# Reshaping a minibinder against a glycosyltransferase-related protein

The binder covers a helix near the target's C-terminus, the loop leading into it, and neighbouring strand and loop residues, a surface mixing hydrophobic and charged side chains. The target is glucosamine inositolphosphorylceramide transferase 1 N-terminal domain-containing protein.

Target sequence: MDIFVTELWRIGIVQAPVQQIAAAGGIENFAIKWIEPDRPLCFLADPFGYWHEGRLYLFAEAYDYRTRHGDIVVFVLDEHFNVTEQRTVLSEPWHLSYPCVFQADGEIWMLPEGYKSGTLSLYRAVEFPWRWEKAPEFSFPCAAIDPSPFFTAGCWWMFYTPPAPKAARTSALMLARADTLFGPWENVSPRPVVQDKSGARMGGTPFICQGKLILPTQDCSKTYGGALQLLELSPDQLDNPVFTRGARLQAPASHAPFCDGLHTLSAAGEVTLIDTRRTLYGSLRRIGVDIRRALHKRMG

Starting 76-residue minibinder: STREMREFFLRLMREDPERFERELRKLGRTAEEKEIAEKLIAHFRMLRRRGADDAELEFVADFIIWFLEVLEEIRR

Computed backbone of the complex, before any changes:
């Protein structure tokens, strides 16, 4: 059996608020506007939305198989969710993903995941949505994976997956607390608050539904990013959280060929942002490694 | 041009798969380059057995164009 597969993700704008998707237990019966990558050998994943002056701005990972890492792209959408402009807005020498965008303290912030950098960095919009600069006053005690901030009762909370050990990257959820967005950040427990490969790593924005805090988490039990497992907890008890399992969301077979994974569910007001996966079998990933090796050998 | 070469390989994959394989084999000069070409051919053959859609063939074409760009750089 060939163990090398190529994954292609696409982004969907579901025409319903996240609470309706959670109540329905799936995405099959909603209208969805799809966004496809416009560059060869790329995919789009990890969509996060921000409404600014009546328009939706969609931030996403744009992954390139040639470089084997992602940059952050923004799509500016009109009232019909057609793309009117797109641009890469953040690039680093390492992989970027999970571009959570939110407002706090009169500013607009982006908190992308970049664990290969060895740290977590917060970015301030200096010219929304185009220009972003690191906030040097922010610090976090580790290179958090899929960091998901939440503010309630005067406190900041961070749901995240630890970068080590490797097995924890798909099976552990940590929770940290801070009095301000910039820290200092301290874990509520020295151990993961969830240890469960079927629902721990975050996959989208925390949201409130019927008085409960709902976490979209990835079900990685069969395959990375295979489905989402919603976890429910009380927003009043985050210092000692207790989780119950809600709906499990997966890409339906009717969405073929992009029905092999679903790993992001991001609230964006009246709409919800998702990504779904198709798998291309064969040795394409390995061929890409060989092409890069041939180039580096010439240059090296 | 790059677009013309991409369209050429796409057309061959759709209409003349034997010529596609012959043209792809011509690209490699070293053993390593020939191995890359054979892996692309093997992948194409797998797609044909399965009934590939246009997006899958376009992805192969994009890989071939990238390979050509790398070969041009190597040989400069």
């Amino acid at each position: 059996m060939d163990i090398f597969v190529t994954e292609l993700w696409r982004i969907g704008i579901v025409q319903a608020p996240v609470q309706q998707i959670a109540a329905a237990g799936g995405i099959e019966n909603f209208a969805i506007k799809w966004i496809e990558p416009d560059r060869p050998l790329c995919f789009l994943a990890d969509p996060f939305g921000y409404w600014h002056e009546g328009r939706l701005y969609l931030f996403a990972e744009a992954y390139d198989y040639r470089t084997r890492h992602g940059d952050i792209v923004v799509f500016v959408l009109d009232e019909h969710f057609n793309v009117t402009e797109q641009r890469t807005v953040l690039s680093e020498p390492w992989h970027l993903s999970y571009p959570c965008v939110f407002q706090a303290d009169g500013e607009i912030w982006m908190l992308p995941e970049g664990y290969k950098s060895g740290t977590l960095s917060l970015y301030r919009a200096v010219e929304f949505p185009w220009r972003w600069e690191k906030a040097p006053e922010f610090s976090f005690p580790c290179a958090a994976i899929d960091p998901s901030p939440f503010f309630t009762a005067g406190c900041w909370w961070m749901f995240y997956t630890p970068p080590a050990p490797k097995a924890a990257r798909t099976s552990a959820l940590m929770l940290a607390r801070a009095d301000t967005l910039f820290g200092p950040w301290e874990n509520v427990s020295p151990r993961p608050v969830v240890q469960d490969k079927s629902g721990a790593r975050m996959g989208g924005t925390p949201f409130i539904c019927q008085g409960k805090l709902i976490l979209p988490t990835q079900d990685c039990s069969k395959t990375y990013g295979g489905a989402l497992q919603l976890l429910e907890l009380s927003p009043d008890q985050l210092d000692n959280p207790v989780f119950t399992r809600g709906a499990r969301l997966q890409a339906p077979a009717s969405h073929a060929p992009f029905c092999d994974g679903l790993h992001t569910l991001s609230a964006a007001g009246e709409v919800t942002l998702i990504d779904t996966r198709r798998t291309l079998y064969g040795s394409l990933r390995r061929i890409g490694v060989d092409i890069r090796r041939a180039l580096h050998k010439r240059m090296g | 041009s790059t677009r013309e070469m991409r369209e050429f390989f796409l057309r061959l994959m759709r209409e003349d798969p034997e010529r596609f394989e012959r043209e792809l084999r011509k690209l490699g000069r070293t053993a390593e380059e020939k191995e890359i070409a054979e892996k692309l051919i093997a992948h194409f053959r797998m797609l044909r057995r399965r009934g590939a859609d246009d997006a899958e063939l376009e992805f192969v074409a994009d890989f071939i164009i990238w390979f050509l760009e790398v070969l041009e750089e190597i040989r400069r």

All structures and binding outcomes here are computed predictions, not assay results. Each trial swaps binder residues in the parent sequence, the best design so far, and only improvements carry forward.

## Glutamine in place of Ile74

Ile74, on helix 4, touches target Ala294 and Arg298. True or false: the variant and the parent sequence bind about equally?

Result: False; predicted binding weakens. Glutamine hydrogen-bonds to Ala294's backbone, but nearby packing on target Ile291 and Leu295 loosens, suggesting isoleucine seats the helix better.

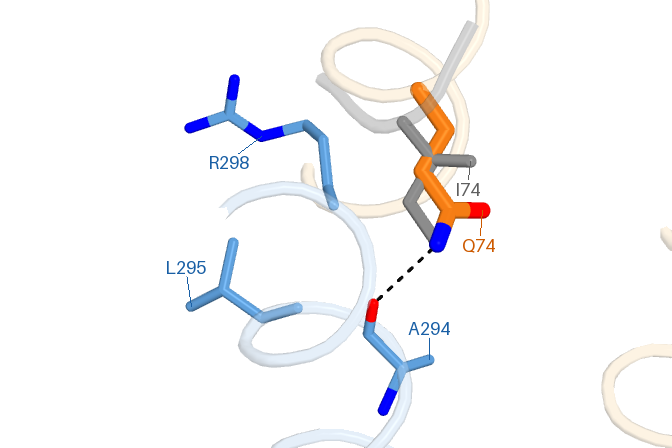
Glutamine (orange) in place of Ile74 (gray), beside target Ala294, Leu295 and Arg298 (blue). Each close-up shows one of several predicted models, with close polar atoms joined by dashes; the text follows the consensus of the predictions, so the two can differ.

## Glutamate in place of Asp62, alanine in place of Val70

On helix 4, Asp62 meets target Pro40 and Leu41; Val70 meets target Ile291 and Leu295. Do these swaps strengthen the hold?

Result: No, modelled binding is far weaker. Glutamate keeps both partners, while alanine loses Ile291 and binder Glu56 loses its salt bridge to target Arg278. Neither swap can be blamed alone.

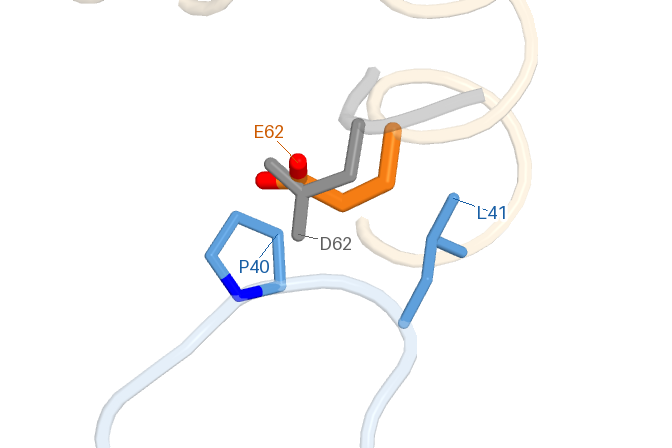
Glutamate in place of Asp62, beside target Pro40 and Leu41.

## Tyrosine in place of Phe59, isoleucine in place of Phe63, arginine in place of Glu73

Both helix 4 phenylalanines cover a patch including target Leu41 and Leu284; Glu73 touches target Leu295 and Met299. Does binding drop?

Result: Yes, it is predicted to drop. Tyrosine keeps its contacts, but the smaller isoleucine loses target Ile287 and Gly288, and arginine only grazes its partners. Thinner packing may be responsible.

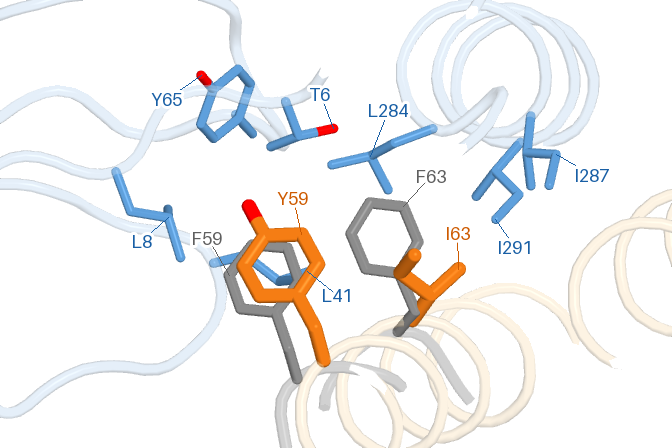
Tyrosine and isoleucine in place of Phe59 and Phe63, near target Leu41, Leu284 and Ile287.

## Methionine in place of Arg50

Arg50, on helix 3, brushes target Tyr281. What happens to target engagement?

Result: Predicted engagement weakens. Methionine makes no lasting contact, though losing so faint a touch hardly explains the decline.

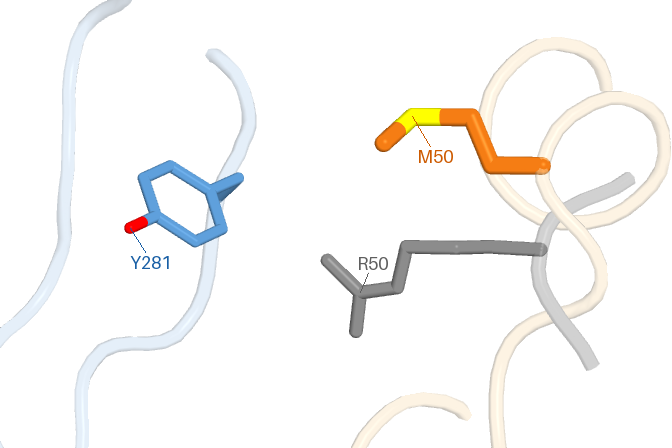
Methionine in place of Arg50, near target Tyr281.

## Aspartate in place of Met46

Met46, on helix 3, grazes target Tyr281 and Gly282. True or false: binding stays about equal?

Result: True, as modelled. Aspartate has no stable partner, and one backbone hydrogen bond forms elsewhere as another breaks, perhaps balancing out. The swap is not kept.

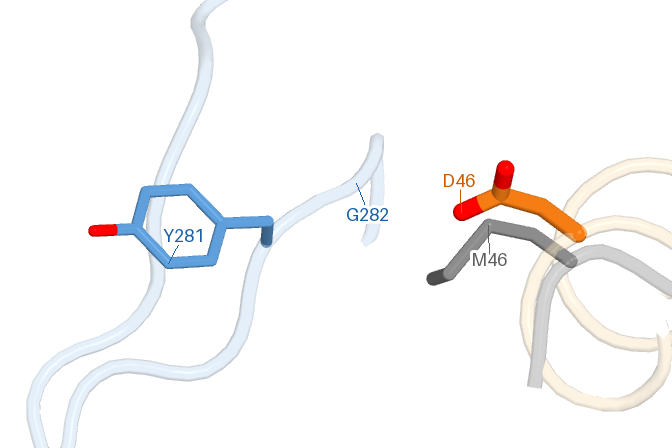
Aspartate in place of Met46, near target Tyr281 and Gly282.

## Asparagine in place of Leu40, leucine in place of Ala55, histidine in place of Glu73

Leu40, on helix 3, rests against target Ile287. On helix 4, Ala55 skims target Arg278, and Glu73 meets target Leu295 and Met299. Does the hold tighten?

Result: No, predicted binding is far weaker, with no reliable placement on the target. Polar asparagine may suit Ile287 poorly, but its effect is not isolated.

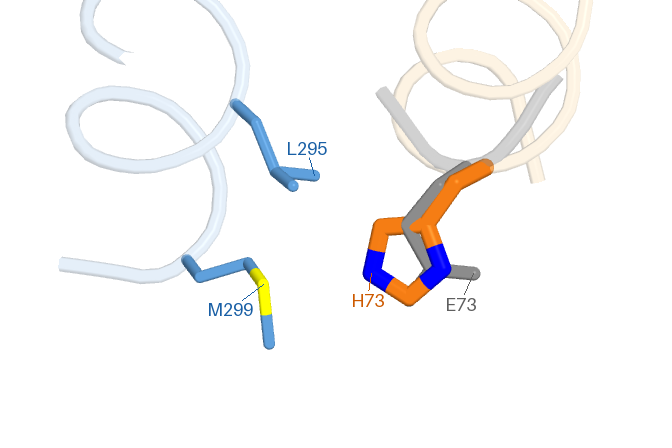
Histidine in place of Glu73, beside target Leu295 and Met299.

## Alanine in place of Leu47, threonine in place of Val60

Neither Leu47 (helix 3) nor Val60 (helix 4) consistently reaches the target. Does binding drop?

Result: No, computed binding climbs, and both swaps join the parent sequence. Threonine grazes target Leu284 and binder Arg50 hydrogen-bonds to target Tyr281's backbone, but other contacts vanish, leaving the gain without a clear explanation.

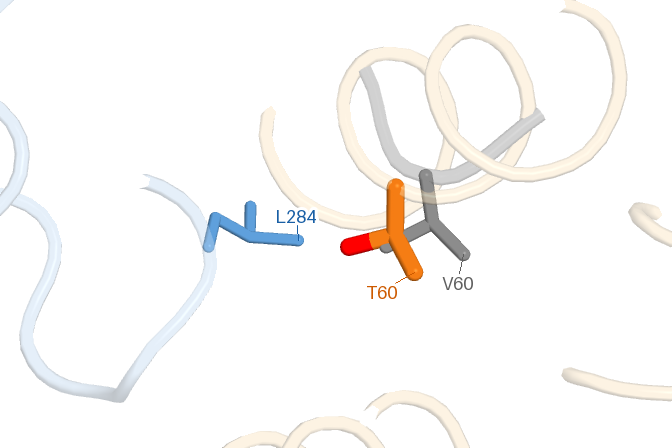
Threonine in place of Val60, near target Leu284.

## Methionine in place of Arg50, glycine in place of Ala55

Arg50 now touches and hydrogen-bonds to target Tyr281, while Ala55 skims target Arg278. How does engagement respond?

Result: Predicted engagement strengthens, and both swaps stay. Methionine loses Tyr281 and glycine still only skims Arg278, so contacts do not explain it. Since methionine alone fared worse earlier, glycine or the changed parent sequence may matter.

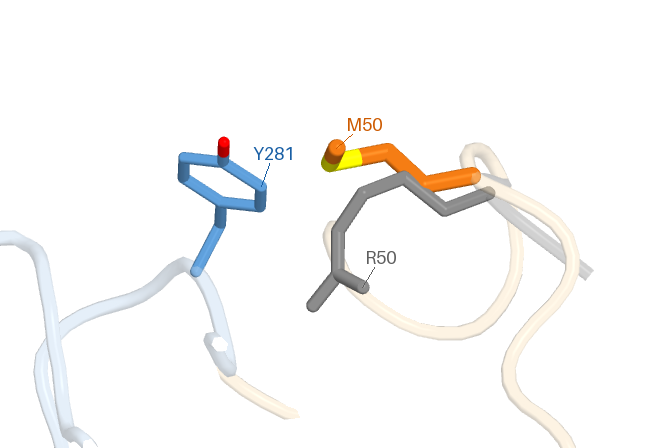
Methionine in place of Arg50, near target Tyr281.

## Phenylalanine in place of Leu40

Leu40 leans on target Ile287. True or false: the variant binds about as well as the parent sequence?

Result: False; it is predicted to bind better, and the swap is kept. The larger ring reaches both target Ile287 and Ile291, probably covering this hydrophobic face more fully.

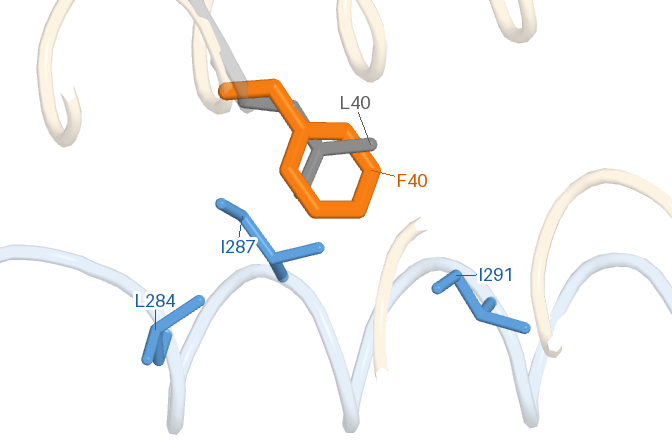
Phenylalanine in place of Leu40, beside target Leu284, Ile287 and Ile291.

## Tyrosine in place of Phe59, phenylalanine in place of Asp62, tyrosine in place of Phe67

Phe59 sits among target leucines and Tyr65, Asp62 meets target Pro40 and Leu41, and Phe67, also on helix 4, touches target Ile291. Does binding strengthen?

Result: No, modelled binding falls sharply, and no dependable complex emerges. Burying hydroxyls against hydrophobic residues could be costly, as could the bulk replacing Asp62.

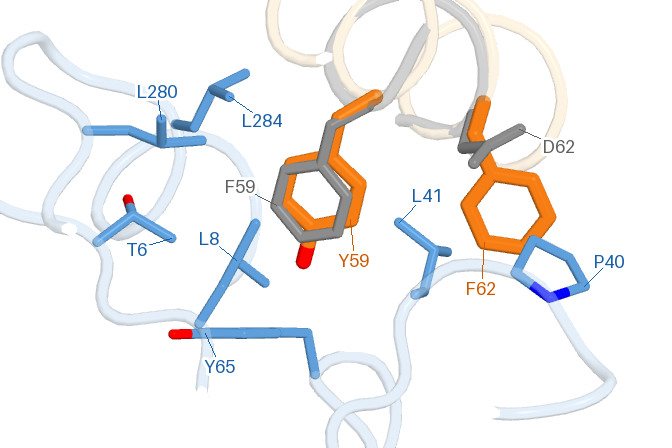
Tyrosine and phenylalanine in place of Phe59 and Asp62, overlaid on the parent sequence's pose near target Pro40, Leu41 and Tyr65.

## Tryptophan in place of Val70, tyrosine in place of Arg76

Val70 contacts target Ile291 and Leu295; the terminal Arg76 shares a backbone hydrogen bond with target Arg298. Does binding drop?

Result: Yes, predicted binding drops steeply, leaving the binder's placement uncertain. Tryptophan may crowd the target helix, though tyrosine could contribute.

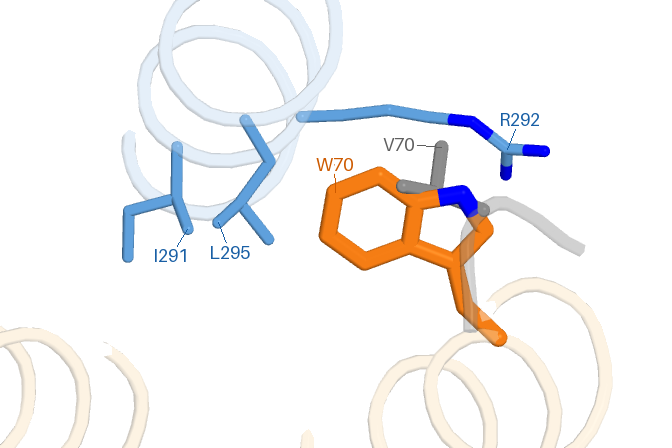
Tryptophan in place of Val70, beside target Ile291, Arg292 and Leu295.

## Arginine in place of Glu7, tryptophan in place of Phe59, alanine in place of Val70

Glu7, on helix 1, has no regular target partner. Phe59 touches target Leu8, Leu41, Tyr65, Leu280 and Leu284; Val70 touches target Ile291 and Leu295. What follows for engagement?

Result: Computed engagement strengthens, and all three swaps carry forward. Tryptophan trades Leu284 for target Cys42, alanine keeps only Leu295, and arginine stays off the interface. Binder His43 and Met50 gain contacts with target Tyr281. The broader ring may reseat the binder, but no swap is isolated.

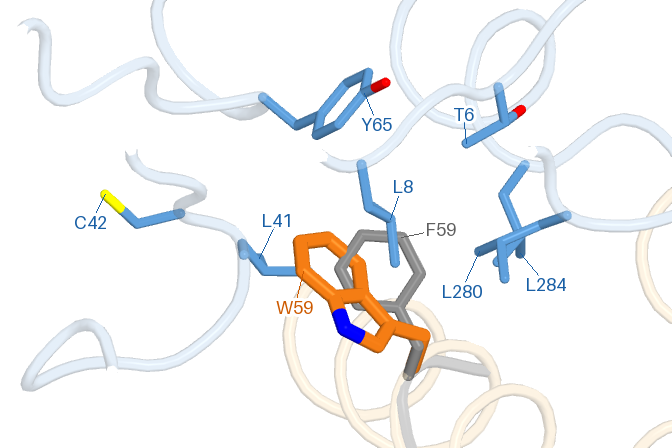
Tryptophan in place of Phe59, among target Leu8, Leu41, Cys42, Tyr65 and Leu280.

## Tyrosine in place of Phe40

Phe40 spans target Ile287 and Ile291. True or false: binding remains about equal?

Result: False; predicted binding is far worse, with no trustworthy bound arrangement. The added hydroxyl probably lacks room or a hydrogen-bond partner among the isoleucines.

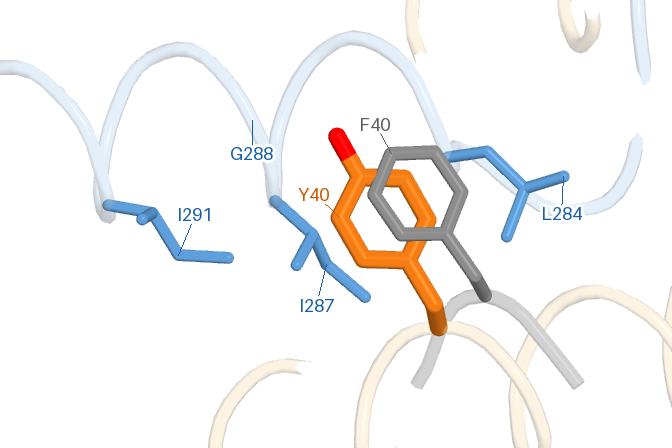
Tyrosine in place of Phe40, beside target Ile287, Gly288 and Ile291.

## Arginine in place of Lys39, tryptophan in place of Phe40, leucine in place of Ala70

Lys39, on helix 3, forms a salt bridge with target Asp290 near target Arg286. Phe40 covers target Ile287 and Ile291, and Ala70 meets target Leu295. Does the hold strengthen?

Result: No, it is predicted to be far weaker, and the contacts cannot be read reliably. All three side chains grow, so crowding is plausible.

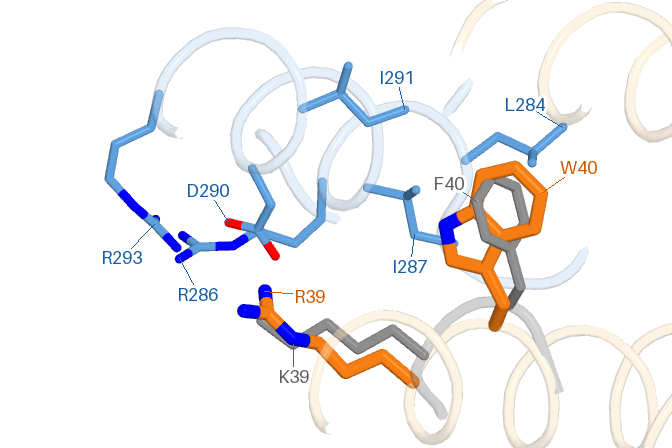
Arginine and tryptophan in place of Lys39 and Phe40, overlaid on the parent sequence's pose near target Arg286, Ile287, Asp290 and Ile291.

## What does this target want from a binder?

The best design carries Arg7, Phe40, Ala47, Met50, Gly55, Trp59, Thr60 and Ala70, and is predicted to bind far better than the start.

Final sequence: STREMRRFFLRLMREDPERFERELRKLGRTAEEKEIAEKFIAHFRMARRMGADDGELEWTADFIIWFLEALEEIRR

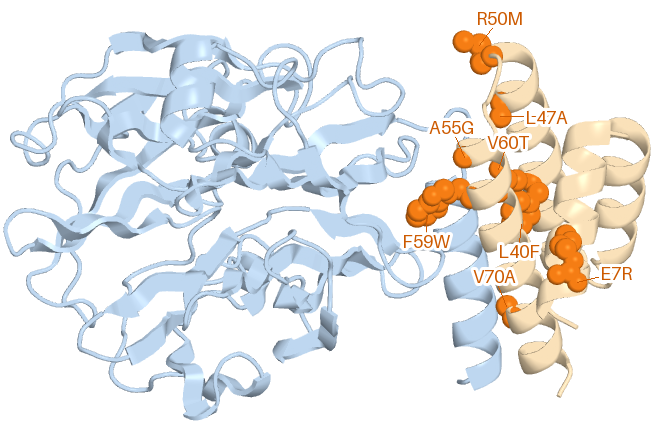
The final complex, with the target pale blue, the binder pale orange and swapped side chains as orange spheres.

The predictions favor a hydrophobic face on binder helices 3 and 4. The clearest preferences are phenylalanine at position 40, against target Ile287 and Ile291, and isoleucine over glutamine at 74. Binder Trp59, Phe63 and Trp66 surround target Leu41, and binder Phe67 meets target Ile291, though none is tested alone. At the rim, binder Glu32 pairs with target Lys297, binder Lys39 with target Asp290, and binder Asp53 and Glu56 with target Arg278.

The predictions disfavor tyrosine at binder position 40. Combined swaps also caution, less firmly, against asparagine or tryptophan there, tyrosine at 59, replacing Asp62 or Glu73, and side chains larger than valine at 70.